Reviewing a minibinder against a bacterial methylated-DNA--protein-cysteine methyltransferase

The target is a bacterial methylated-DNA--protein-cysteine methyltransferase, with this sequence: MIYAFEFKTKTLSLDITVSDKYVEEIRIKNSDSKPFNYKDDIRLLSENDCSRLRHLSNLINLLDNYFSRKSTDFCEIPVNFAPYSYFSEGILKTLRNVKYGTTMSYKELARTAGYDERYSRACATALSINKTPIIIPCHRIIYSDGKPGGYSSGGGISLKIRLLAIEQNTNQLIA

The starting design is a minibinder of 78 residues: GARERVRRASALFDAAEAESEEAERRFFREQGEGSDLEAFQRNDPEFRRLEAKFMRRVNELARAEPNLRRVLRELGLA

Predicted starting complex, target first:
């Protein structure tokens, strides 16, 4: 069974889908965007129903903290890695341990995952297919020269800059 | 043997990466240096085909190369 829940902030809206075991996908959009229309076999949950799914309830609490600009760790939120290829799964599992408020280069990510730095382009591609941004913090990976890069799930460079600004405790995203 | 399989996989990796990089260079030559590369990479069907090929070569090489952290990850120890 797949369930859906919409998490809203002042500027962003997160369309979250979960199964009985995992958080399956997060889609990030501007808060004034139209609600996503789910297929008939997806159950839309209210806030009161979320307590029945512990992983969703935990995620909502962590998201509340995160968007309140509090240091937040999503490492215990269950993510389904089955959809990913061998390489991408390894990269994304490594990526989820990159800490709040820090950054890492694509080359450093490859090395940390146990791969030669020649794999850095492949890391960027793996990050672009991340179904659960924020939980798996693809926004924390930047080029070695400090540029944010273009490969980011769920919104490109603009969203990456916004999420990094949240973690830097800046006022750029509050307006 | 195993070493020859890794060498072939590595050569295919390099060739596929070069194809994707050349497609990006061609995009900038045709559209200009300020053009939106990310939108091109996301939407261009031929580029998507080249990147899918590249990622297949990546997975082939990654499986063929010995790697301690990779082995530990497969065993659930990392």
């Amino acid at each position: 069974m797949i369930y859906a829940f919409e998490f809203k902030t002042k500027t962003l809206s997160l369309d979250i889908t979960v199964s009985d075991k995992y958080v399956e996908e997060i889609r990030i959009k501007n808060s004034d965007s139209k609600p996503f229309n789910y297929k008939d076999d997806i159950r839309l949950l209210s806030e009161n129903d979320c307590s029945r799914l512990r992983h969703l309830s935990n995620l909502i609490n962590l998201l509340d903290n995160y968007f309140s600009r509090k240091s937040t760790d999503f490492c215990e939120i269950p993510v389904n890695f089955a959809p990913y290829s061998y390489f991408s799964e390894g990269i994304l599992k490594t990526l989820r341990n990159v800490k709040y408020g820090t950054t890492m280069s694509y080359k450093e990510l490859a090395r940390t995952a146990g791969y030669d730095e020649r794999y850095s382009r492949a890391c960027a591609t793996a990050l672009s297919i991340n179904k659960t941004p924020i939980i798996i913090p693809c926004h924390r990976i930047i080029y070695s020269d400090g540029k944010p890069g273009g490969y980011s799930s769920g919104g490109g460079i603009s969203l990456k800059i916004r999420l990094l600004a949240i973690e830097q405790n800046t006022n750029q995203l509050i307006a | 043997g195993a070493r020859e399989r890794v060498r072939r996989a590595s050569a295919l990796f390099d060739a596929a990466e070069a194809e994707s990089e050349e497609a990006e260079r061609r995009f900038f030559r045709e559209q200009g240096e300020g053009s939106d590369l990310e939108a091109f990479q996301r939407n261009d069907p031929e580029f998507r085909r080249l990147e899918a090929k590249f990622m297949r070569r990546v997975n082939e090489l990654a499986r063929a190369e010995p790697n301690l952290r990779r082995v530990l990850r497969e065993l659930g120890l990392a």

The site is mostly helical. Target residues Y86, F87, Y119 and A122 offer a largely nonpolar surface, with S85 and Y115 in adjoining loops. Target R118 and R121 supply positive charge, T125 offers a hydroxyl, and another loop presents G150 and Y151. The binder's first helix faces the arginines, its second reaches the Y151 loop, and its third lies across the nonpolar surface.

None of these binders has been made or assayed, so all structures and binding outcomes are predictions. Each trial makes one or more replacements in the parent, meaning the best design up to that point, and is judged against it.

Trial 1. E17Y in the binder, compared with the parent, is predicted to produce looser binding. E17, in the first helix, rests against target R121. The tyrosine instead lies against target P148, G149 and I157 and hydrogen bonds to the G149 backbone, with the binder docked differently. These new contacts apparently do not make up for leaving the original arrangement.

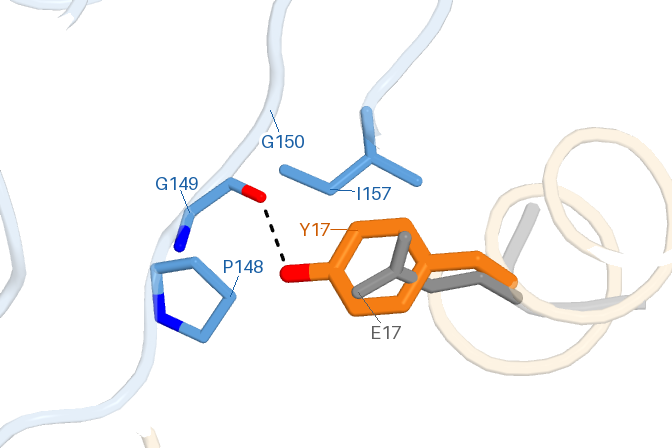
Binder replacement E17Y with target P148, G149, G150 and I157, showing the old side chain in gray, the new one in orange and the target residues in blue. In every panel, a dashed line is a polar contact in that particular model; the discussion ignores those that don't recur across predictions.

Trial 2. In terms of predicted binding, E24D with Q41D is a large step backward. In the parent, E24 forms a salt bridge with target R121, and Q41, in the second helix, touches and hydrogen bonds to target Y151. The variant cannot be placed reliably on the target. Both side chains become shorter, so lost reach is plausible, but this trial cannot separate their effects.

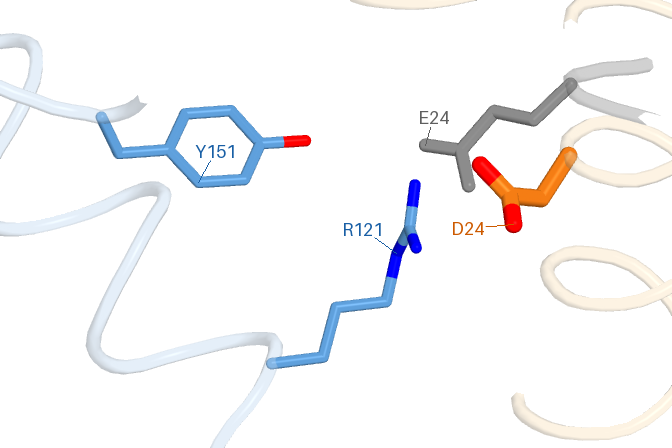
Binder replacement E24D with target R121 and Y151.

Trial 3. When E65V and R70F are modeled together, the complex is strongly destabilized. Both sit in the third helix, where E65 hydrogen bonds to target Y119 and R70 only grazes target Y86. No dependable binding arrangement emerges. Valine cannot make that hydrogen bond and suits a helix less well than glutamate, although the added phenylalanine may also contribute.

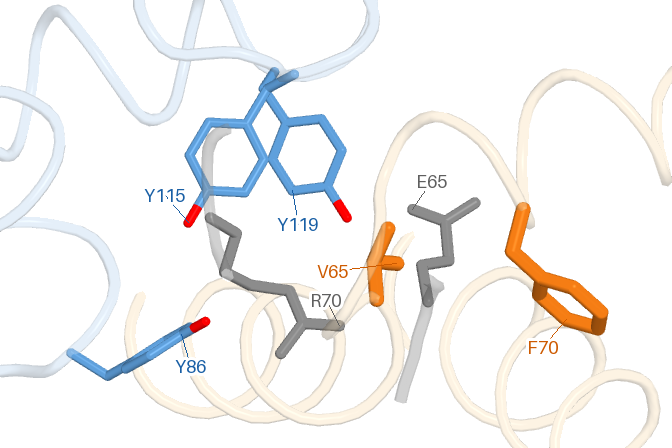
Binder replacements E65V and R70F with target Y86, Y115 and Y119.

Trial 4. E24Y is predicted to produce much looser binding than the parent. The salt bridge to target R121 gives way to contact between the new ring and target Y151. Binder S20 picks up a hydrogen bond to R121, while binder E38 leaves target G150. A neutral hydrogen bond and an aromatic contact seem to be poor substitutes for a negative charge beside this arginine.

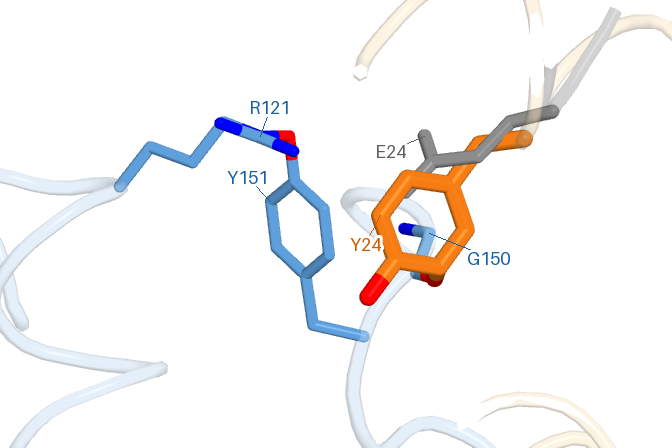
Binder replacement E24Y with target R121, G150 and Y151.

Trial 5. For predicted binding, L61M with E65A is a major setback. Both parent residues engage target Y119, the leucine through nonpolar contact and the glutamate through a hydrogen bond. The variant's position on the target is uncertain. Methionine is more flexible than leucine and alanine has no polar side chain, so either could weaken the hold on that tyrosine.

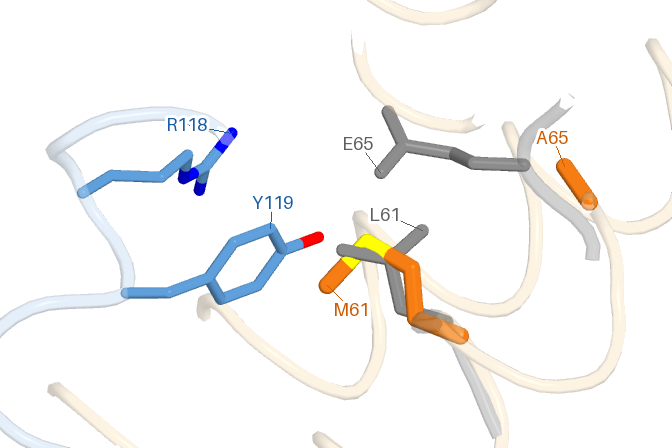
Binder replacements L61M and E65A with target R118 and Y119.

Trial 6. When E24D is modeled alone, the complex is destabilized. Aspartate keeps the salt bridge to target R121, but binder E17 no longer rests against that arginine. Length therefore seems to matter as well as charge, perhaps because a shorter acid holds R121 in a less useful position. The loss is smaller than in trial 2, suggesting that Q41D adds to the damage there.

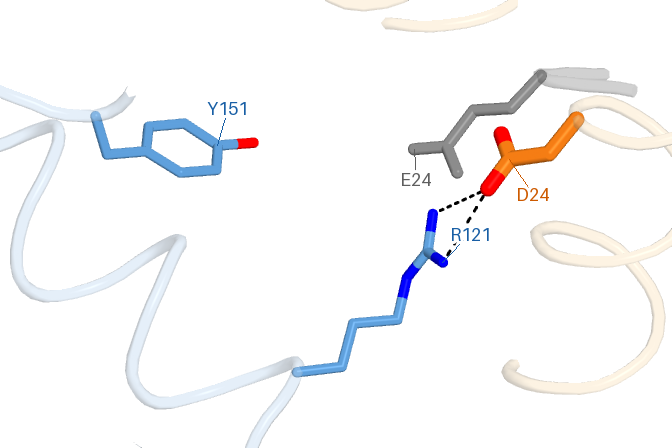
Binder replacement E24D beside target R121 and Y151.

Trial 7. E24D with M55E is expected to produce far looser binding than the parent. D24 again pairs with target R121. M55, in the third helix, lies against target F87, A122 and T125, whereas the glutamate hydrogen bonds to target S85 and the binder shifts. Since E24D alone costs less, the extra loss probably comes from putting a charge on a mostly nonpolar patch.

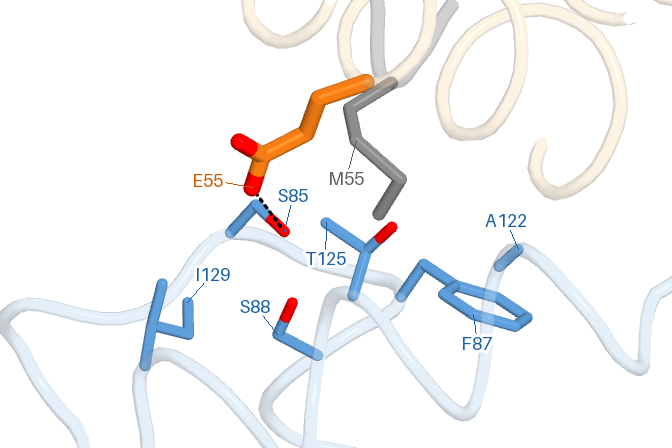
Binder replacement M55E with target S85, F87, A122 and T125 among the surrounding residues.

Trial 8. In terms of computed binding, A62I is a large step backward. The parent's alanine sits against target Y86 and Y115, and the variant has no trustworthy docked position. Isoleucine offers more nonpolar surface, but its branched side chain probably needs more room than these rings leave beside the third helix.

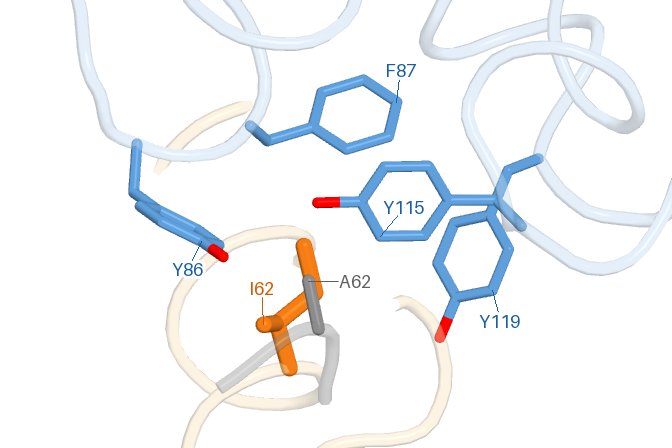
Binder replacement A62I with target Y86, F87, Y115 and Y119.

Trial 9. When N59L is modeled, the complex is greatly destabilized. Binder N59 hydrogen bonds to target S85 and to the backbone of Y86 and F87, where a target helix begins. Leucine is similar in size, but its side chain cannot satisfy exposed backbone groups. That may explain why the variant finds no well-defined place on the target.

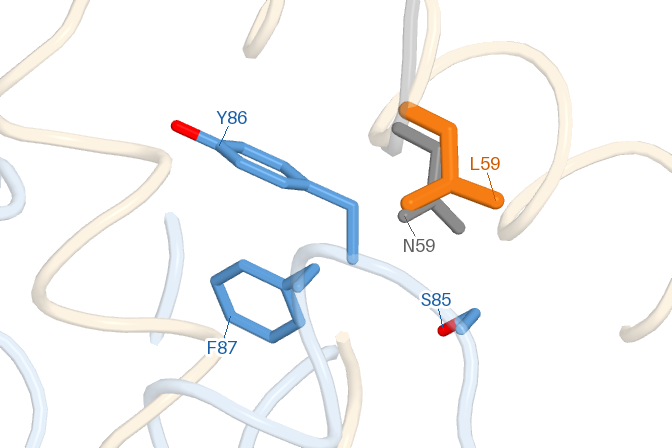
Binder replacement N59L with target S85, Y86 and F87.

Trial 10. Q41R with R63L, compared with the parent, is predicted to produce tighter binding. L63 lies against target Y86 as the arginine does, and binder M55 gains contact with target A126. However, position 41 gives up target Y151 and brings a positive charge near target R121, while binder N59 loses its hydrogen bond to target S85. A better nonpolar fit may outweigh these costs, but neither replacement is tried alone, so neither can take the credit. Both are carried forward in the new parent.

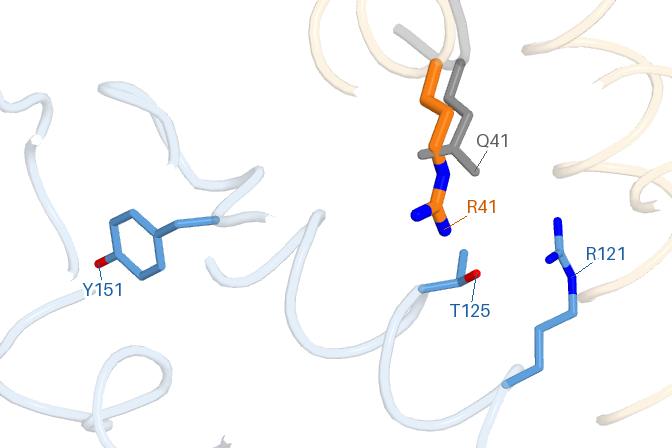
Binder replacement Q41R with target R121, T125 and Y151.

Trial 11. In terms of predicted binding, S10D with F13M is a step backward from the new parent. In the first helix, position 10 trades a hydrogen bond to target R118 for a salt bridge. F13 lies against both R118 and Y119 of the target, while methionine keeps only Y119. Binder R41 is also no longer close to target R121. The charge changes look favorable, so losing the ring against R118 may be the cost, though the pair leaves this unresolved.

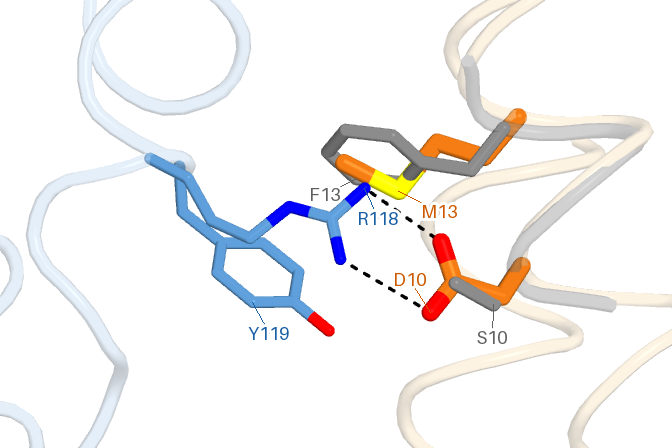
Binder replacements S10D and F13M with target R118 and Y119.

Trial 12. When E17H and F47D are modeled together, the complex is strongly destabilized. The binder docks differently, with H17 touching target I157 and hydrogen bonding to the target G149 backbone instead of meeting R121. Binder F47 only brushes that arginine, and D47 has no consistent partner. The resemblance to trial 1 suggests that a ring at position 17 encourages another orientation, but F47D may share responsibility.

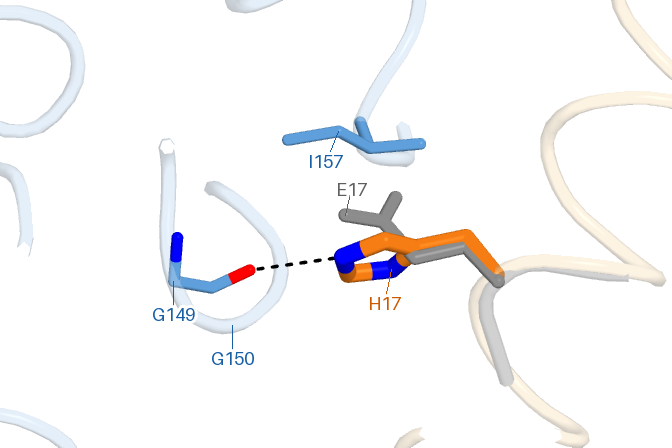
Binder replacement E17H with target G149, G150 and I157.

Trial 13. E51Y is predicted to produce much looser binding than the parent. From the third helix, E51 forms a salt bridge with target R121 and a hydrogen bond with target T125. With tyrosine there, the binder cannot be positioned with any certainty. The replacement removes a charge and adds bulk, and either could disrupt this polar contact.

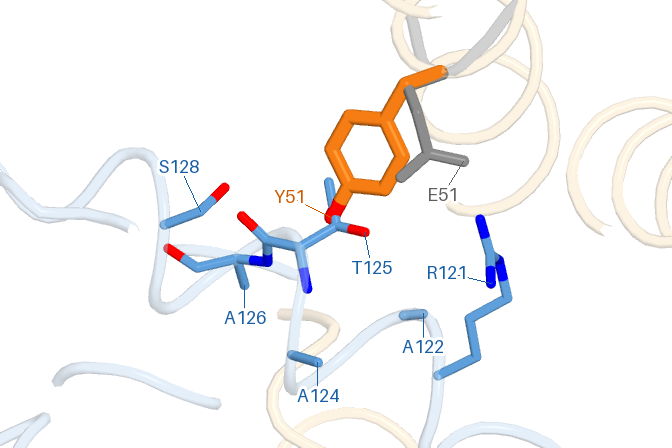
Binder replacement E51Y with target R121, A122, T125 and neighboring residues.

Trial 14. For computed binding, E51Q is a major setback. The variant again lacks a reliable placement. Glutamine has nearly the shape of glutamate and could still hydrogen bond to target T125, but it cannot form the salt bridge to target R121. Taken with E51Y, this points to negative charge as the property that matters here.

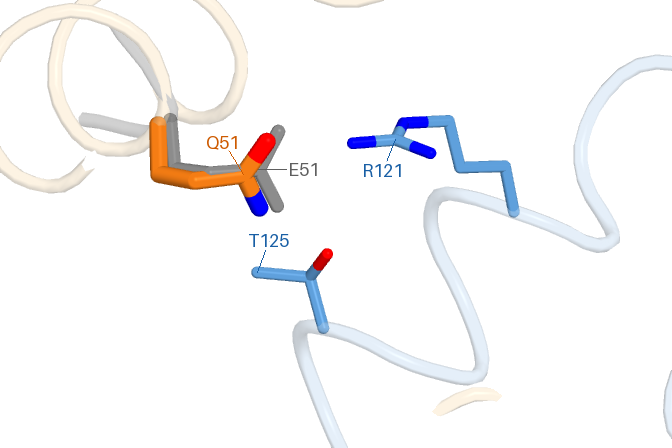
Binder replacement E51Q with target R121 and T125.

Trial 15. When P66A is modeled, the complex is stabilized. Proline and alanine both make only glancing contact with target Y86, so the contacts do not explain the gain. Alanine restores a backbone amide hydrogen and generally favors helices, which may steady the third helix next to binder E65. P66A joins Q41R and R63L in the parent.

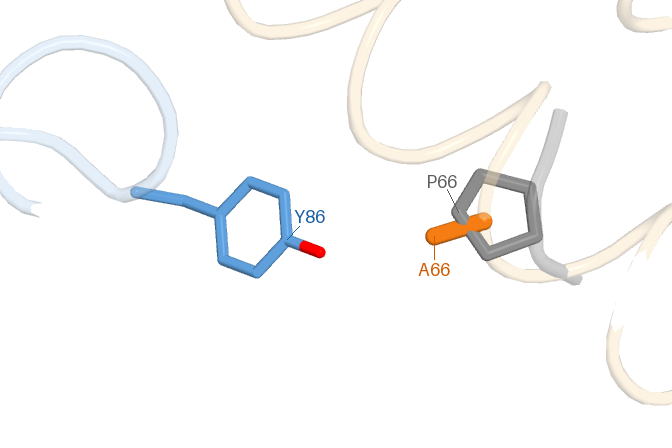
Binder replacement P66A with target Y86.

Trial 16. E65K, compared with this parent, is expected to produce far looser binding. E65 both hydrogen bonds to target Y119 and lies against it, whereas lysine hardly meets it. The first helix's contacts also change: binder E17 leaves target R121 for a salt bridge with target R118, and binder S10 loses its bond to R118. Binder R41 is no longer near R121. Lysine cannot accept a hydrogen bond from the tyrosine hydroxyl, which may set off these wider changes.

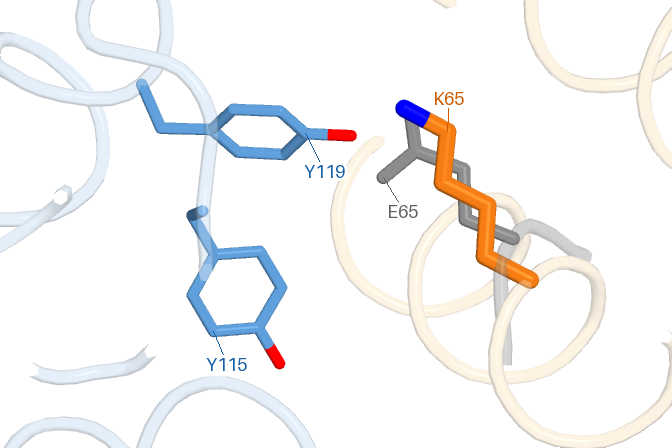
Binder replacement E65K with target Y115 and Y119.

Trial 17. In terms of predicted binding, E21G with N59H is a large step backward. Binder E21 only skims target R121, and glycine makes no lasting contact. H59 touches target Y86 but lacks the asparagine's bonds to the Y86 and F87 backbone, and binder M55 loses target A126. As with N59L, the missing backbone bonds are a likely cause, although glycine may also weaken the first helix.

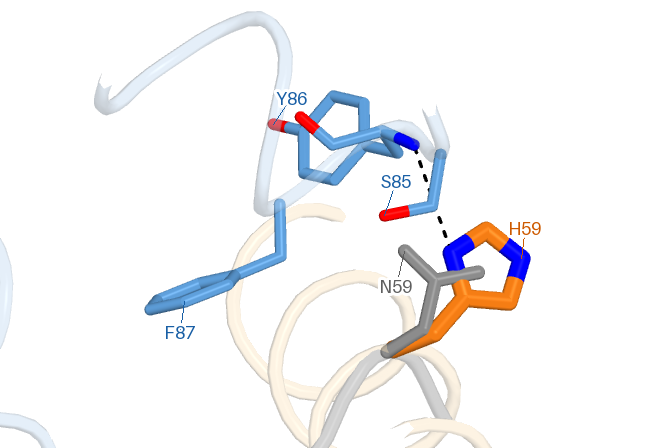
Binder replacement N59H with target S85, Y86 and F87.

Trial 18. When E65W is modeled, the complex is greatly destabilized. Despite its size, tryptophan makes little contact with target Y119. As with lysine, binder E17 moves from target R121 to R118 and binder S10 loses its hydrogen bond, and here binder M55 also leaves target A126. That such different side chains have similar effects suggests that the common cause is losing the glutamate's bond to Y119.

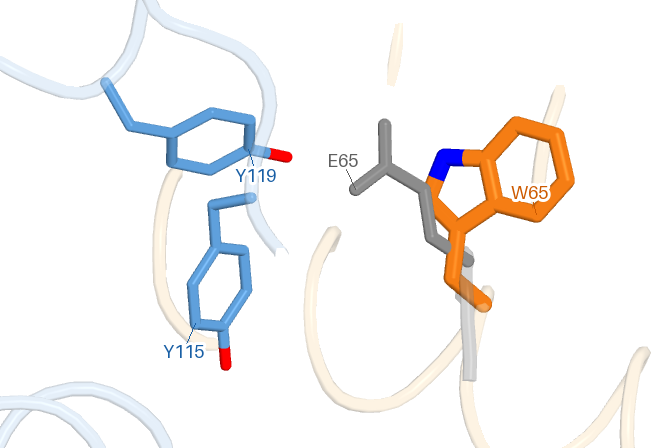
Binder replacement E65W with target Y115 and Y119.

The best design is the one from trial 15, carrying Q41R, R63L and P66A. Its interface is modeled with confidence, and it is predicted to bind far better than the starting design. Its sequence is: GARERVRRASALFDAAEAESEEAERRFFREQGEGSDLEAFRRNDPEFRRLEAKFMRRVNELALAEANLRRVLRELGLA

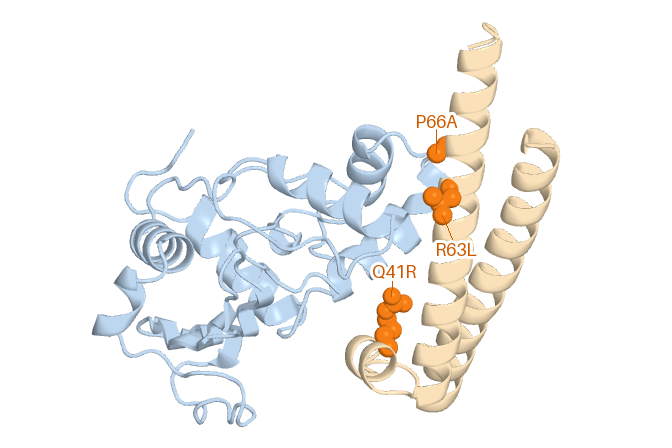
The whole final complex, with the target in pale blue, the binder in pale orange and the side chains from Q41R, R63L and P66A as orange spheres.

The predictions favor a binder that lays a closely fitting helix across the target's nonpolar surface. Binder F54, M55, V58 and L61 together cover target F87, Y119 and A122 and are best kept hydrophobic, although only M55 and L61 are varied, and only in pairs. Position 62 appears to need a small side chain against target Y86, F87 and Y115. Alanine is preferred to proline at 66. Leucine at 63 and arginine at 41 are supported as a pair, which is no evidence that positive charge near target R121 helps by itself.

Around that surface, the predictions favor specific polar partners: glutamates at binder positions 24 and 51 for target R121, asparagine at 59 for the backbone of target Y86 and F87, and glutamate at 65 for target Y119. Binder S10, F13 and D14 engage target R118, and the one variant that alters this group fares worse. The changes to avoid are neutralizing either acid paired with R121, shortening the one at 24, and giving up the hydrogen bonds at 59 or 65. Charge at 55, bulk at 62 and rings at 17, which accompany a different docking orientation, also go with weaker predicted binding.